# Nanobody mutations against a bacterial transglycosylase SLT domain-containing protein

Target sequence: MVEVEYDLGCSLNVPDKLLTWCDLIITHAGKYNIDPYLVAAVMLQESGGQPDVVSVSGAIGLMQIMPKDGIAASFLCANGPCFAERPSTQELLDPEFNINFGTRMLAGHIEKYGSVRDALKAYGPYDVGYYYADI

Starting nanobody, numbered sequentially like the target: QVQLVESGGGLVQPGGSLRLSCVASGFTFSLSTMNWFRQAPGKEREFVAGVGGRSKSTYYADSVKGRFTVSRDDAKNTVYLQMNSLKPEDTGVYYCKRWDIDSRVFLWGQGTQVTVSS

The predicted pose of the binder on its target:
Amino acid sequence: MVEVEYDLGCSLNVPDKLLTWCDLIITHAGKYNIDPYLVAAVMLQESGGQPDVVSVSGAIGLMQIMPKDGIAASFLCANGPCFAERPSTQELLDPEFNINFGTRMLAGHIEKYGSVRDALKAYGPYDVGYYYADI
Amino acid sequence: QVQLVESGGGLVQPGGSLRLSCVASGFTFSLSTMNWFRQAPGKEREFVAGVGGRSKSTYYADSVKGRFTVSRDDAKNTVYLQMNSLKPEDTGVYYCKRWDIDSRVFLWGQGTQVTVSS
Repeated sequence: MVEVEYDLGCSLNVPDKLLTWCDLIITHAGKYNIDPYLVAAVMLQESGGQPDVVSVSGAIGLMQIMPKDGIAASFLCANGPCFAERPSTQELLDPEFNINFGTRMLAGHIEKYGSVRDALKAYGPYDVGYYYADI
Repeated sequence: QVQLVESGGGLVQPGGSLRLSCVASGFTFSLSTMNWFRQAPGKEREFVAGVGGRSKSTYYADSVKGRFTVSRDDAKNTVYLQMNSLKPEDTGVYYCKRWDIDSRVFLWGQGTQVTVSS
């Protein structure tokens, strides 16, 4: 039994970009009883592990969550702003909050749609869902 | 073989304190994220607290913040949960939990009973 020395960043096999977030990924995936590698895959695709990324559509942070404010506030749905019930940008810039919220959303999609593949489509671009299903 | 063994539970009056321990074997403990969960009768297991392996940061459920403290002693392969100002709502079986990189599942200990009652 041999430990690989430069693998010793955390108890997940993830790219170096995600090592900082490893404990949070494990903790929050455990809270919602989903595979931590699924959370890691979404995080890698959405932000590359960067906690301060803001998309052109206004999605915030590690899990790229649309907030209730900023650019996202301009999106209108049948009953008013689409994202009125979402957290603020300031809340979503906090890595623990972002990961917790994104992981809960992902877990909810898995329950709602009954498969990992369909949940990933609902979370983001459908091409991303097929790629992550292979990880 | 990976094993997690909880101890330190018992019966305590409201406002009292207990210190739980979880001893781990069979893996590289210092890098492992260690979490505490609890299960009240008739309810699902819920997250209580955690401590990171890499970061050593601590995390708490809102219901226990300010009352519970999680810590670790890597030399002893042990994680602790100091529970102060205990309430009847804290009653349940307390489990430690970790992700196992080889088998790709979460591993649970067998649990230790905590009962807060007058």

All structures and binding effects here are computed, and none has been confirmed by experiment.

## 1. N35L

Binder N35, in CDR1, hydrogen bonds to and rests against target T27. Tighter binding is computed for N35L, which becomes the parent sequence. Leucine gives up the bond but contacts both T27 and G30, while binder W99 gains a hydrogen bond to the target S11 backbone. A nonpolar side chain probably fits this helix face better, since glycine leaves room for close packing.

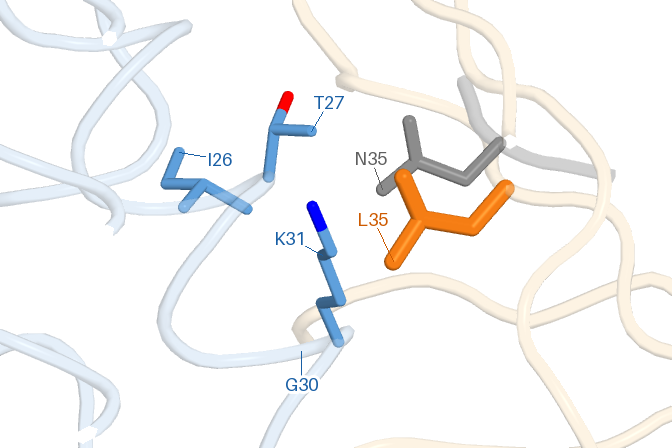
N35L near target T27 and G30, with the old side chain gray, the new one orange and target residues blue. Here and below, any dashes link polar atoms that lie close in one sampled model; a bond that most other predictions lack is treated as absent in the text.

## 2. R54N + S55R + F106L

In CDR2, R54 touches target L8 and L19, and both R54 and S55 hydrogen bond to target D23. F106, in CDR3, covers target I26, A29, G30 and P36. With R54N + S55R + F106L, affinity is expected to fall sharply. No reliable complex emerges, and disruption at either site could be responsible.

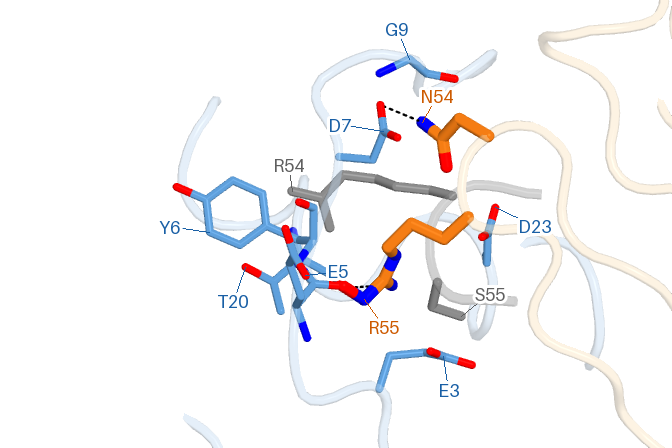
R54N and S55R near target D7, G9 and D23.

## 3. K56R + K97L

K56 in CDR2 grazes target D23, and K97 in CDR3 hydrogen bonds to the target G30 backbone. Placed in the parent sequence, K56R + K97L leaves predicted binding about where it was and is not retained. R56 remains peripheral and L97 makes no consistent contact, so the lysine's bond appears dispensable here.

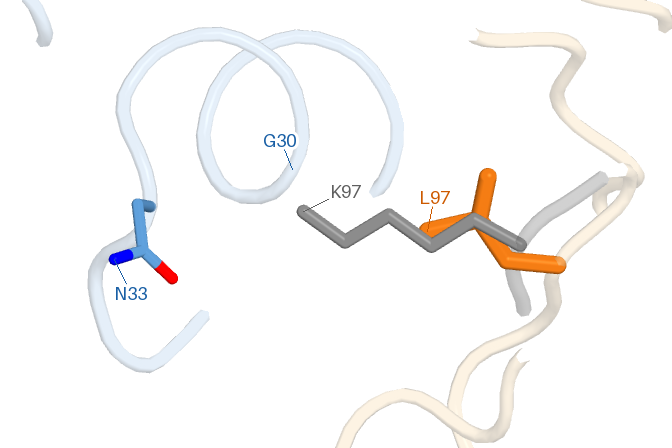
K97L near target G30 and N33.

## 4. K97E + F106K

Binder K97 bonds to the target G30 backbone, beside the nonpolar patch under binder F106. K97E + F106K is predicted to impair binding severely. The binder has no dependable placement. Glutamate could be repelled by the backbone carbonyl, and lysine could bury a charge in the patch, but this design cannot separate the two.

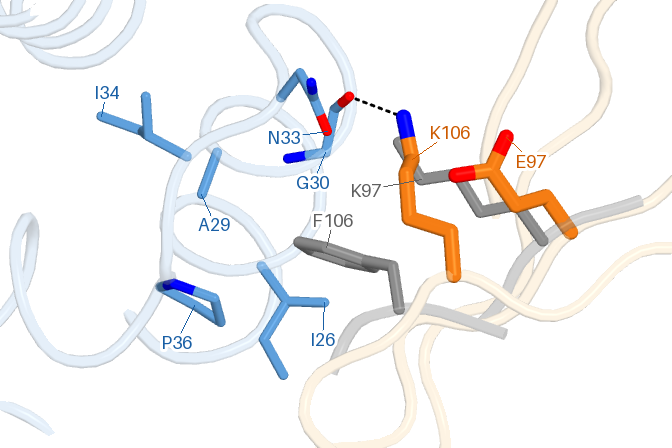
K97E and F106K near target I26, G30, N33 and P36.

## 5. L31M + R104T + F106N

L31 in CDR1 skims target G9 and S11, R104 in CDR3 lies against target Y37, and F106 covers its nonpolar patch. Relative to the parent sequence, L31M + R104T + F106N greatly lowers predicted affinity. The complex is again uncertain. Loss of F106 is common to designs 2, 4 and 5, which implicates its ring without isolating it.

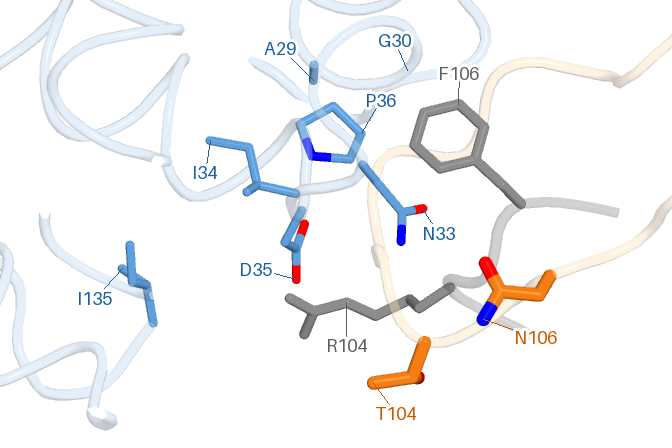
R104T and F106N, overlaid on the earlier design's pose, near target G30, D35 and P36.

## 6. L31Y + R104L

Binder L31 lightly touches target G9 and S11, and binder R104 contacts target Y37. Essentially unaltered binding is computed for L31Y + R104L, and the parent sequence stands. Y31 only brushes target G9 and C10, while L104 keeps the Y37 contact, suggesting that position 104 needs no charge.

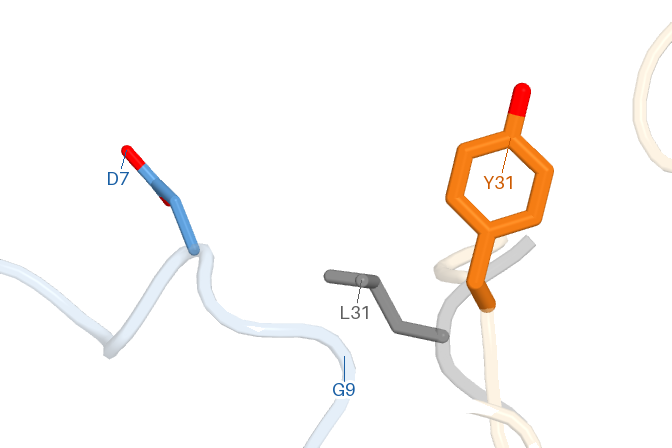
L31Y near target D7 and G9.

## 7. S57F

S57, in CDR2, has no persistent target contact. With S57F, affinity is expected to stay about the same, so serine remains. The ring reaches target L24 and E96, but binder Y59 leaves L24 and picks up target H28 and K31. Contacts may simply be redistributed with little net gain.

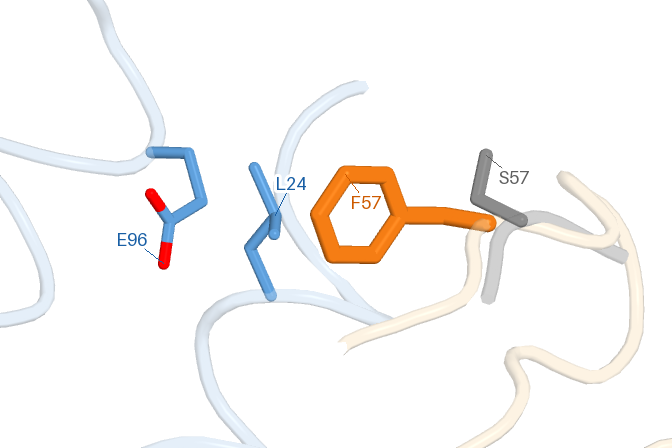
S57F near target L24 and E96.

## 8. L31H + K97H

Binder L31 sits at the edge of target G9 and S11, and binder K97 bonds to the target G30 backbone. In the parent sequence, L31H + K97H shifts predicted binding very unfavorably. The histidines only graze G9 and G30, respectively. Design 3 tolerates losing the same bond, so the contacts do not explain a drop this large.

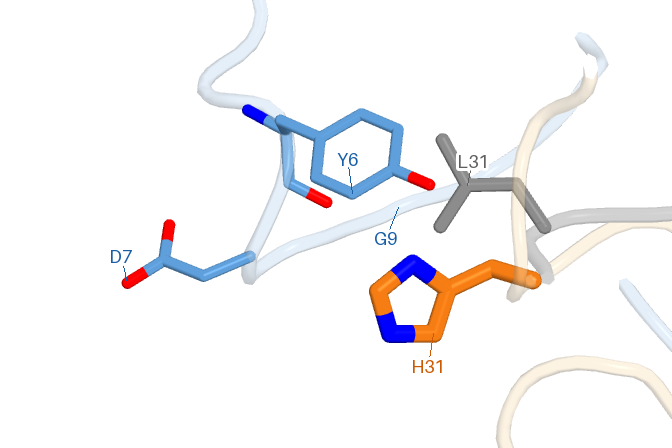
L31H near target Y6, D7 and G9.

## 9. T33S + I101L

T33 in CDR1 hydrogen bonds to target D23 and touches I26, while I101 in CDR3 rests on target S11 and L12. T33S + I101L is predicted to improve binding, and both are carried forward. S33 now bonds to target T27, and L101 keeps the isoleucine's contacts. Binder K97 adds a bond to target N33, and binder W99 reaches target I26. Removing the β-branches may let the loops settle closer, though neither mutation can be credited alone.

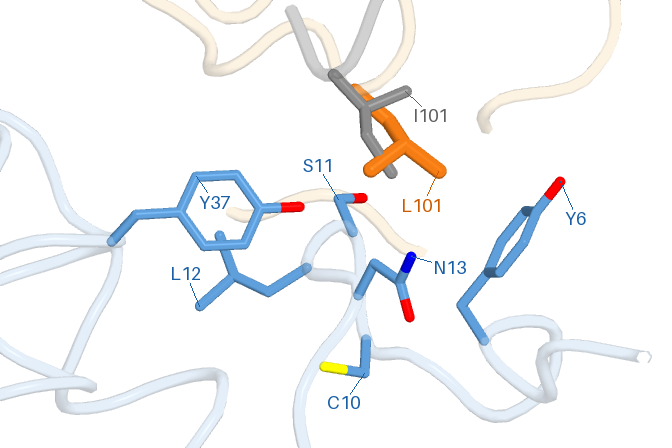
I101L near target S11, L12 and N13.

## 10. L35N

Binder L35 lies against target T27 and G30. Against the parent sequence, L35N lowers predicted affinity steeply. The reversion yields no trustworthy pose, consistent with a preference for nonpolar packing on this helix.

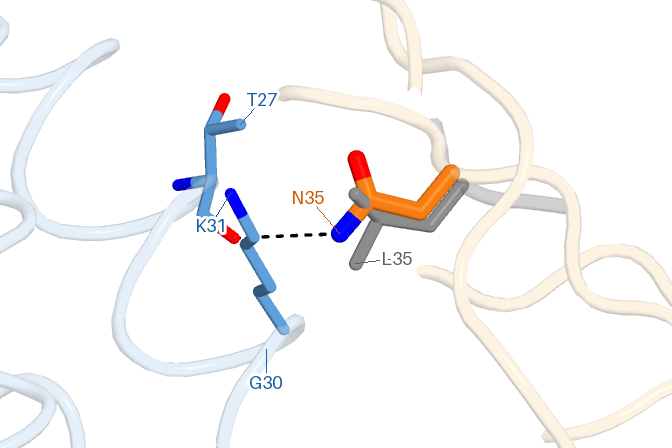
L35N near target T27, G30 and K31.

## 11. Y59L + W99Q

Y59 in CDR2 contacts target L24, T27 and E96. W99 in CDR3 bonds to the target S11 backbone and nestles among S11, L12, I26, P36 and Y37. Much weaker binding is computed for Y59L + W99Q. No clear binding mode remains. Glutamine is unlikely to fill the tryptophan's largely hydrophobic site, but losing the tyrosine may also contribute.

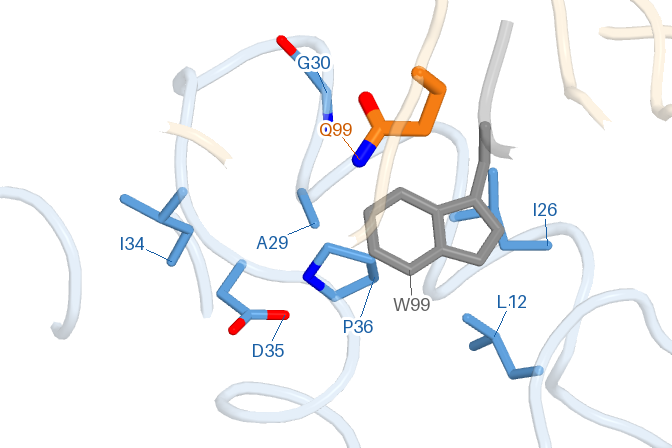
W99Q near target L12, I26 and P36.

## 12. K97E

Binder K97 now hydrogen bonds to both target N33 and the G30 backbone. With K97E, affinity is expected to decrease greatly. The binder cannot be placed reliably. Because leucine is tolerated in design 3, the likelier cause is a negative charge facing carbonyl oxygens, more than the missing bonds. This mutation might also suffice to explain design 4.

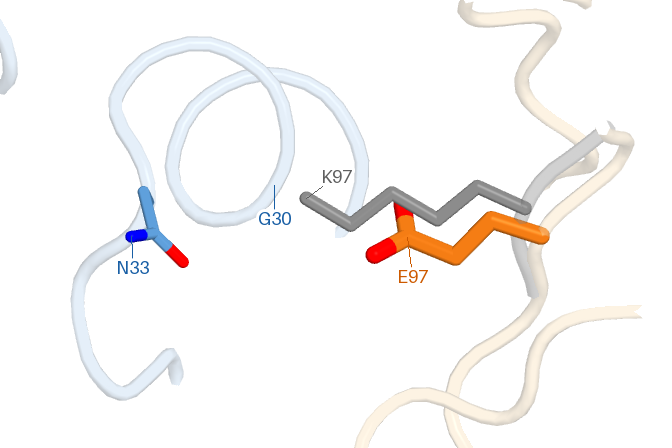
K97E near target G30 and N33.

## 13. F29Y + L101Y

F29 in CDR1 makes no lasting target contact, and L101 touches target S11 and L12. Introduced into the parent sequence, F29Y + L101Y shifts predicted binding favorably, and both are kept. Y29 meets target C10 and S11, while Y101 extends its reach to N13. Rings with polar tips plausibly suit this partly polar loop, although their separate contributions are unknown.

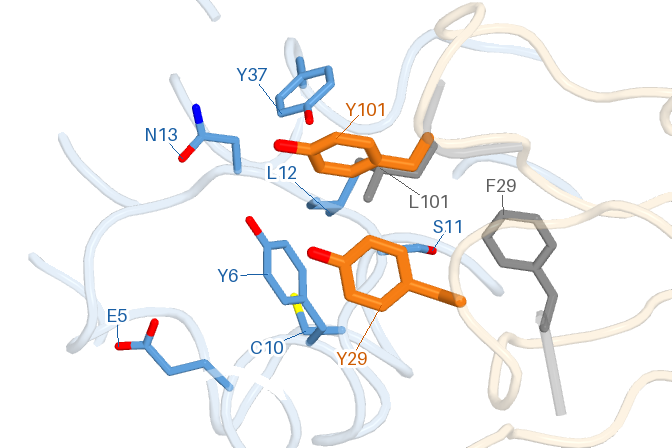
F29Y and L101Y near target C10, S11, L12 and N13.

## 14. L35N

In the updated parent sequence, binder L35 still contacts target T27 and G30. L35N is predicted to impair binding, though less severely than in design 10. Asparagine hydrogen bonds to the T27 backbone, which apparently does not repay the lost packing.

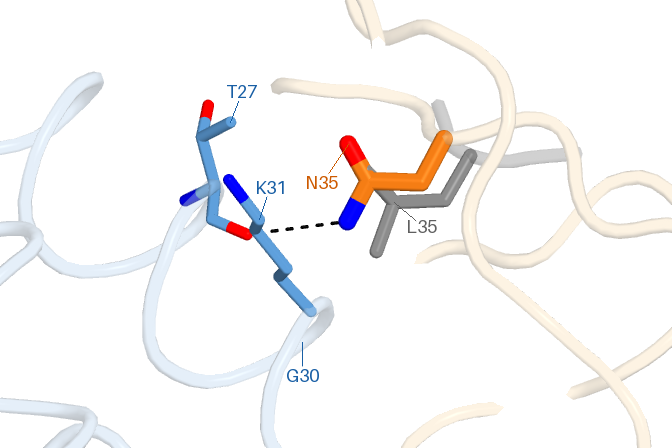
L35N beside target T27, G30 and K31.

## 15. L35N + R54L

Binder L35 rests on target T27 and G30. Binder R54 touches target L8 and bonds to its backbone, while its own backbone bonds to target D23. Compared with the parent sequence, L35N + R54L lowers predicted affinity. N35 again bonds to the T27 backbone, and L54 contacts target G9 while preserving the D23 bond. The decline resembles that of L35N alone, so R54L may cost little.

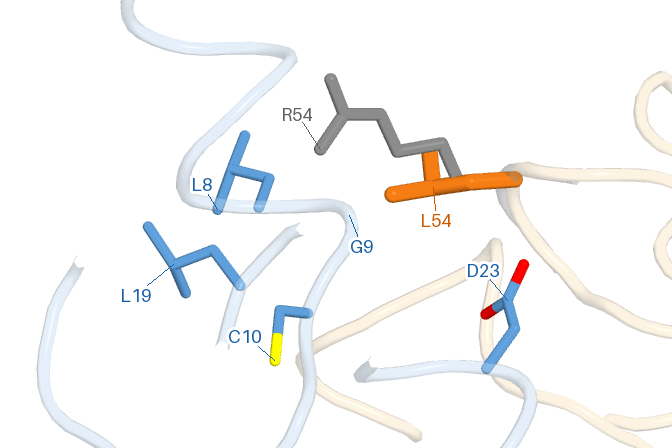
R54L near target L8, G9 and D23.

## 16. S30A + S57F

Neither S30 in CDR1 nor S57 in CDR2 consistently touches the target. Nearly unchanged binding is computed for S30A + S57F, which is not adopted. A30 brushes target D7, and F57 again meets target L24 and E96 without evident benefit.

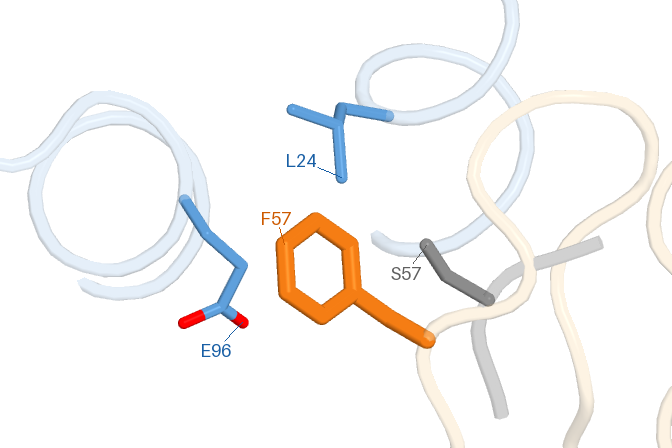
S57F beside target L24 and E96.

## 17. S30A + G53R + R54L

Binder S30 has no regular contact. Binder G53 and R54 bond through their backbones to target D23, and R54 also engages target L8. With S30A + G53R + R54L, affinity is expected to increase, and all three are retained. R53 forms a salt bridge with target D7 and touches G9, L54 lies against D7 and D23, and A30 stays clear. Both backbone bonds to D23 survive. Binder Y29 and Y59 gain hydrogen bonds, while binder S32, S33 and S55 lose some. Moving the arginine to where it pairs with D7 is a plausible cause, though G53R is not tested alone.

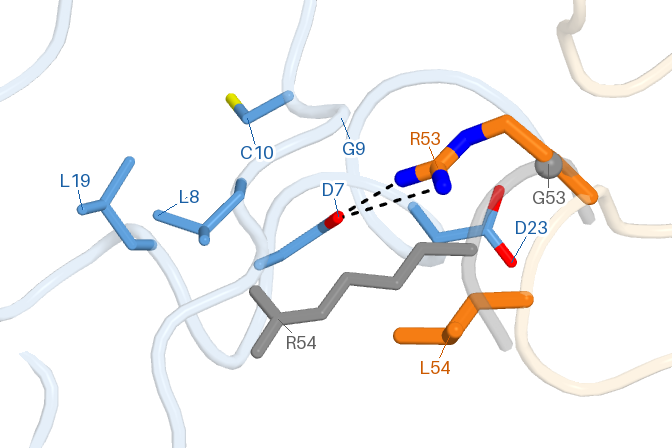
G53R and R54L near target D7, G9 and D23.

## The best design and what the target favors

The best design carries F29Y + S30A + T33S + N35L + G53R + R54L + I101Y. It is predicted to bind far better than the starting nanobody, with a confidently modelled interface.

Final sequence: QVQLVESGGGLVQPGGSLRLSCVASGFTYALSSMLWFRQAPGKEREFVAGVGRLSKSTYYADSVKGRFTVSRDDAKNTVYLQMNSLKPEDTGVYYCKRWDYDSRVFLWGQGTQVTVSS

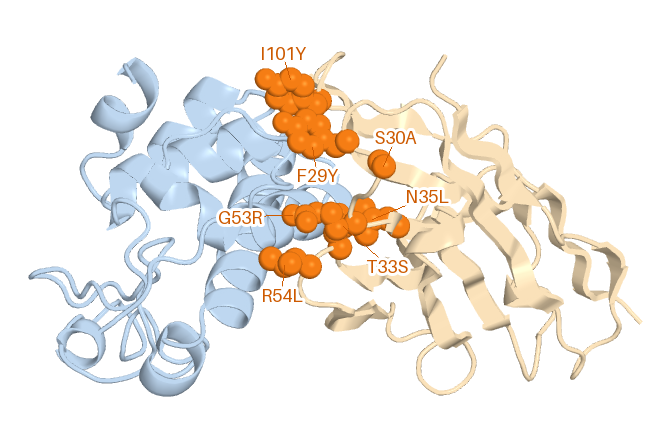
The whole final complex, with the target pale blue, the binder pale orange and side chains that differ from the start as orange spheres.

The predictions favor nonpolar cover for the target surface around I26, G30 and P36. Leucine at binder position 35 is the best-supported choice, and the aromatic W99 and F106 appear worth keeping, although neither is mutated alone. Around this core, the favored binder has tyrosines at 29 and 101 against the target C10–L12 loop, serine at 33 bonding to target T27, and Y59 reaching target E96. In CDR2, it pairs R53 with target D7 and offers the backbone of positions 53–55 to target D23.

The predictions disfavor asparagine at binder position 35 and glutamate at 97, where lysine suits target G30 and N33. Histidines at 31 and 97 together also fare poorly. Added bulk at 57 brings contacts but no expected gain in affinity.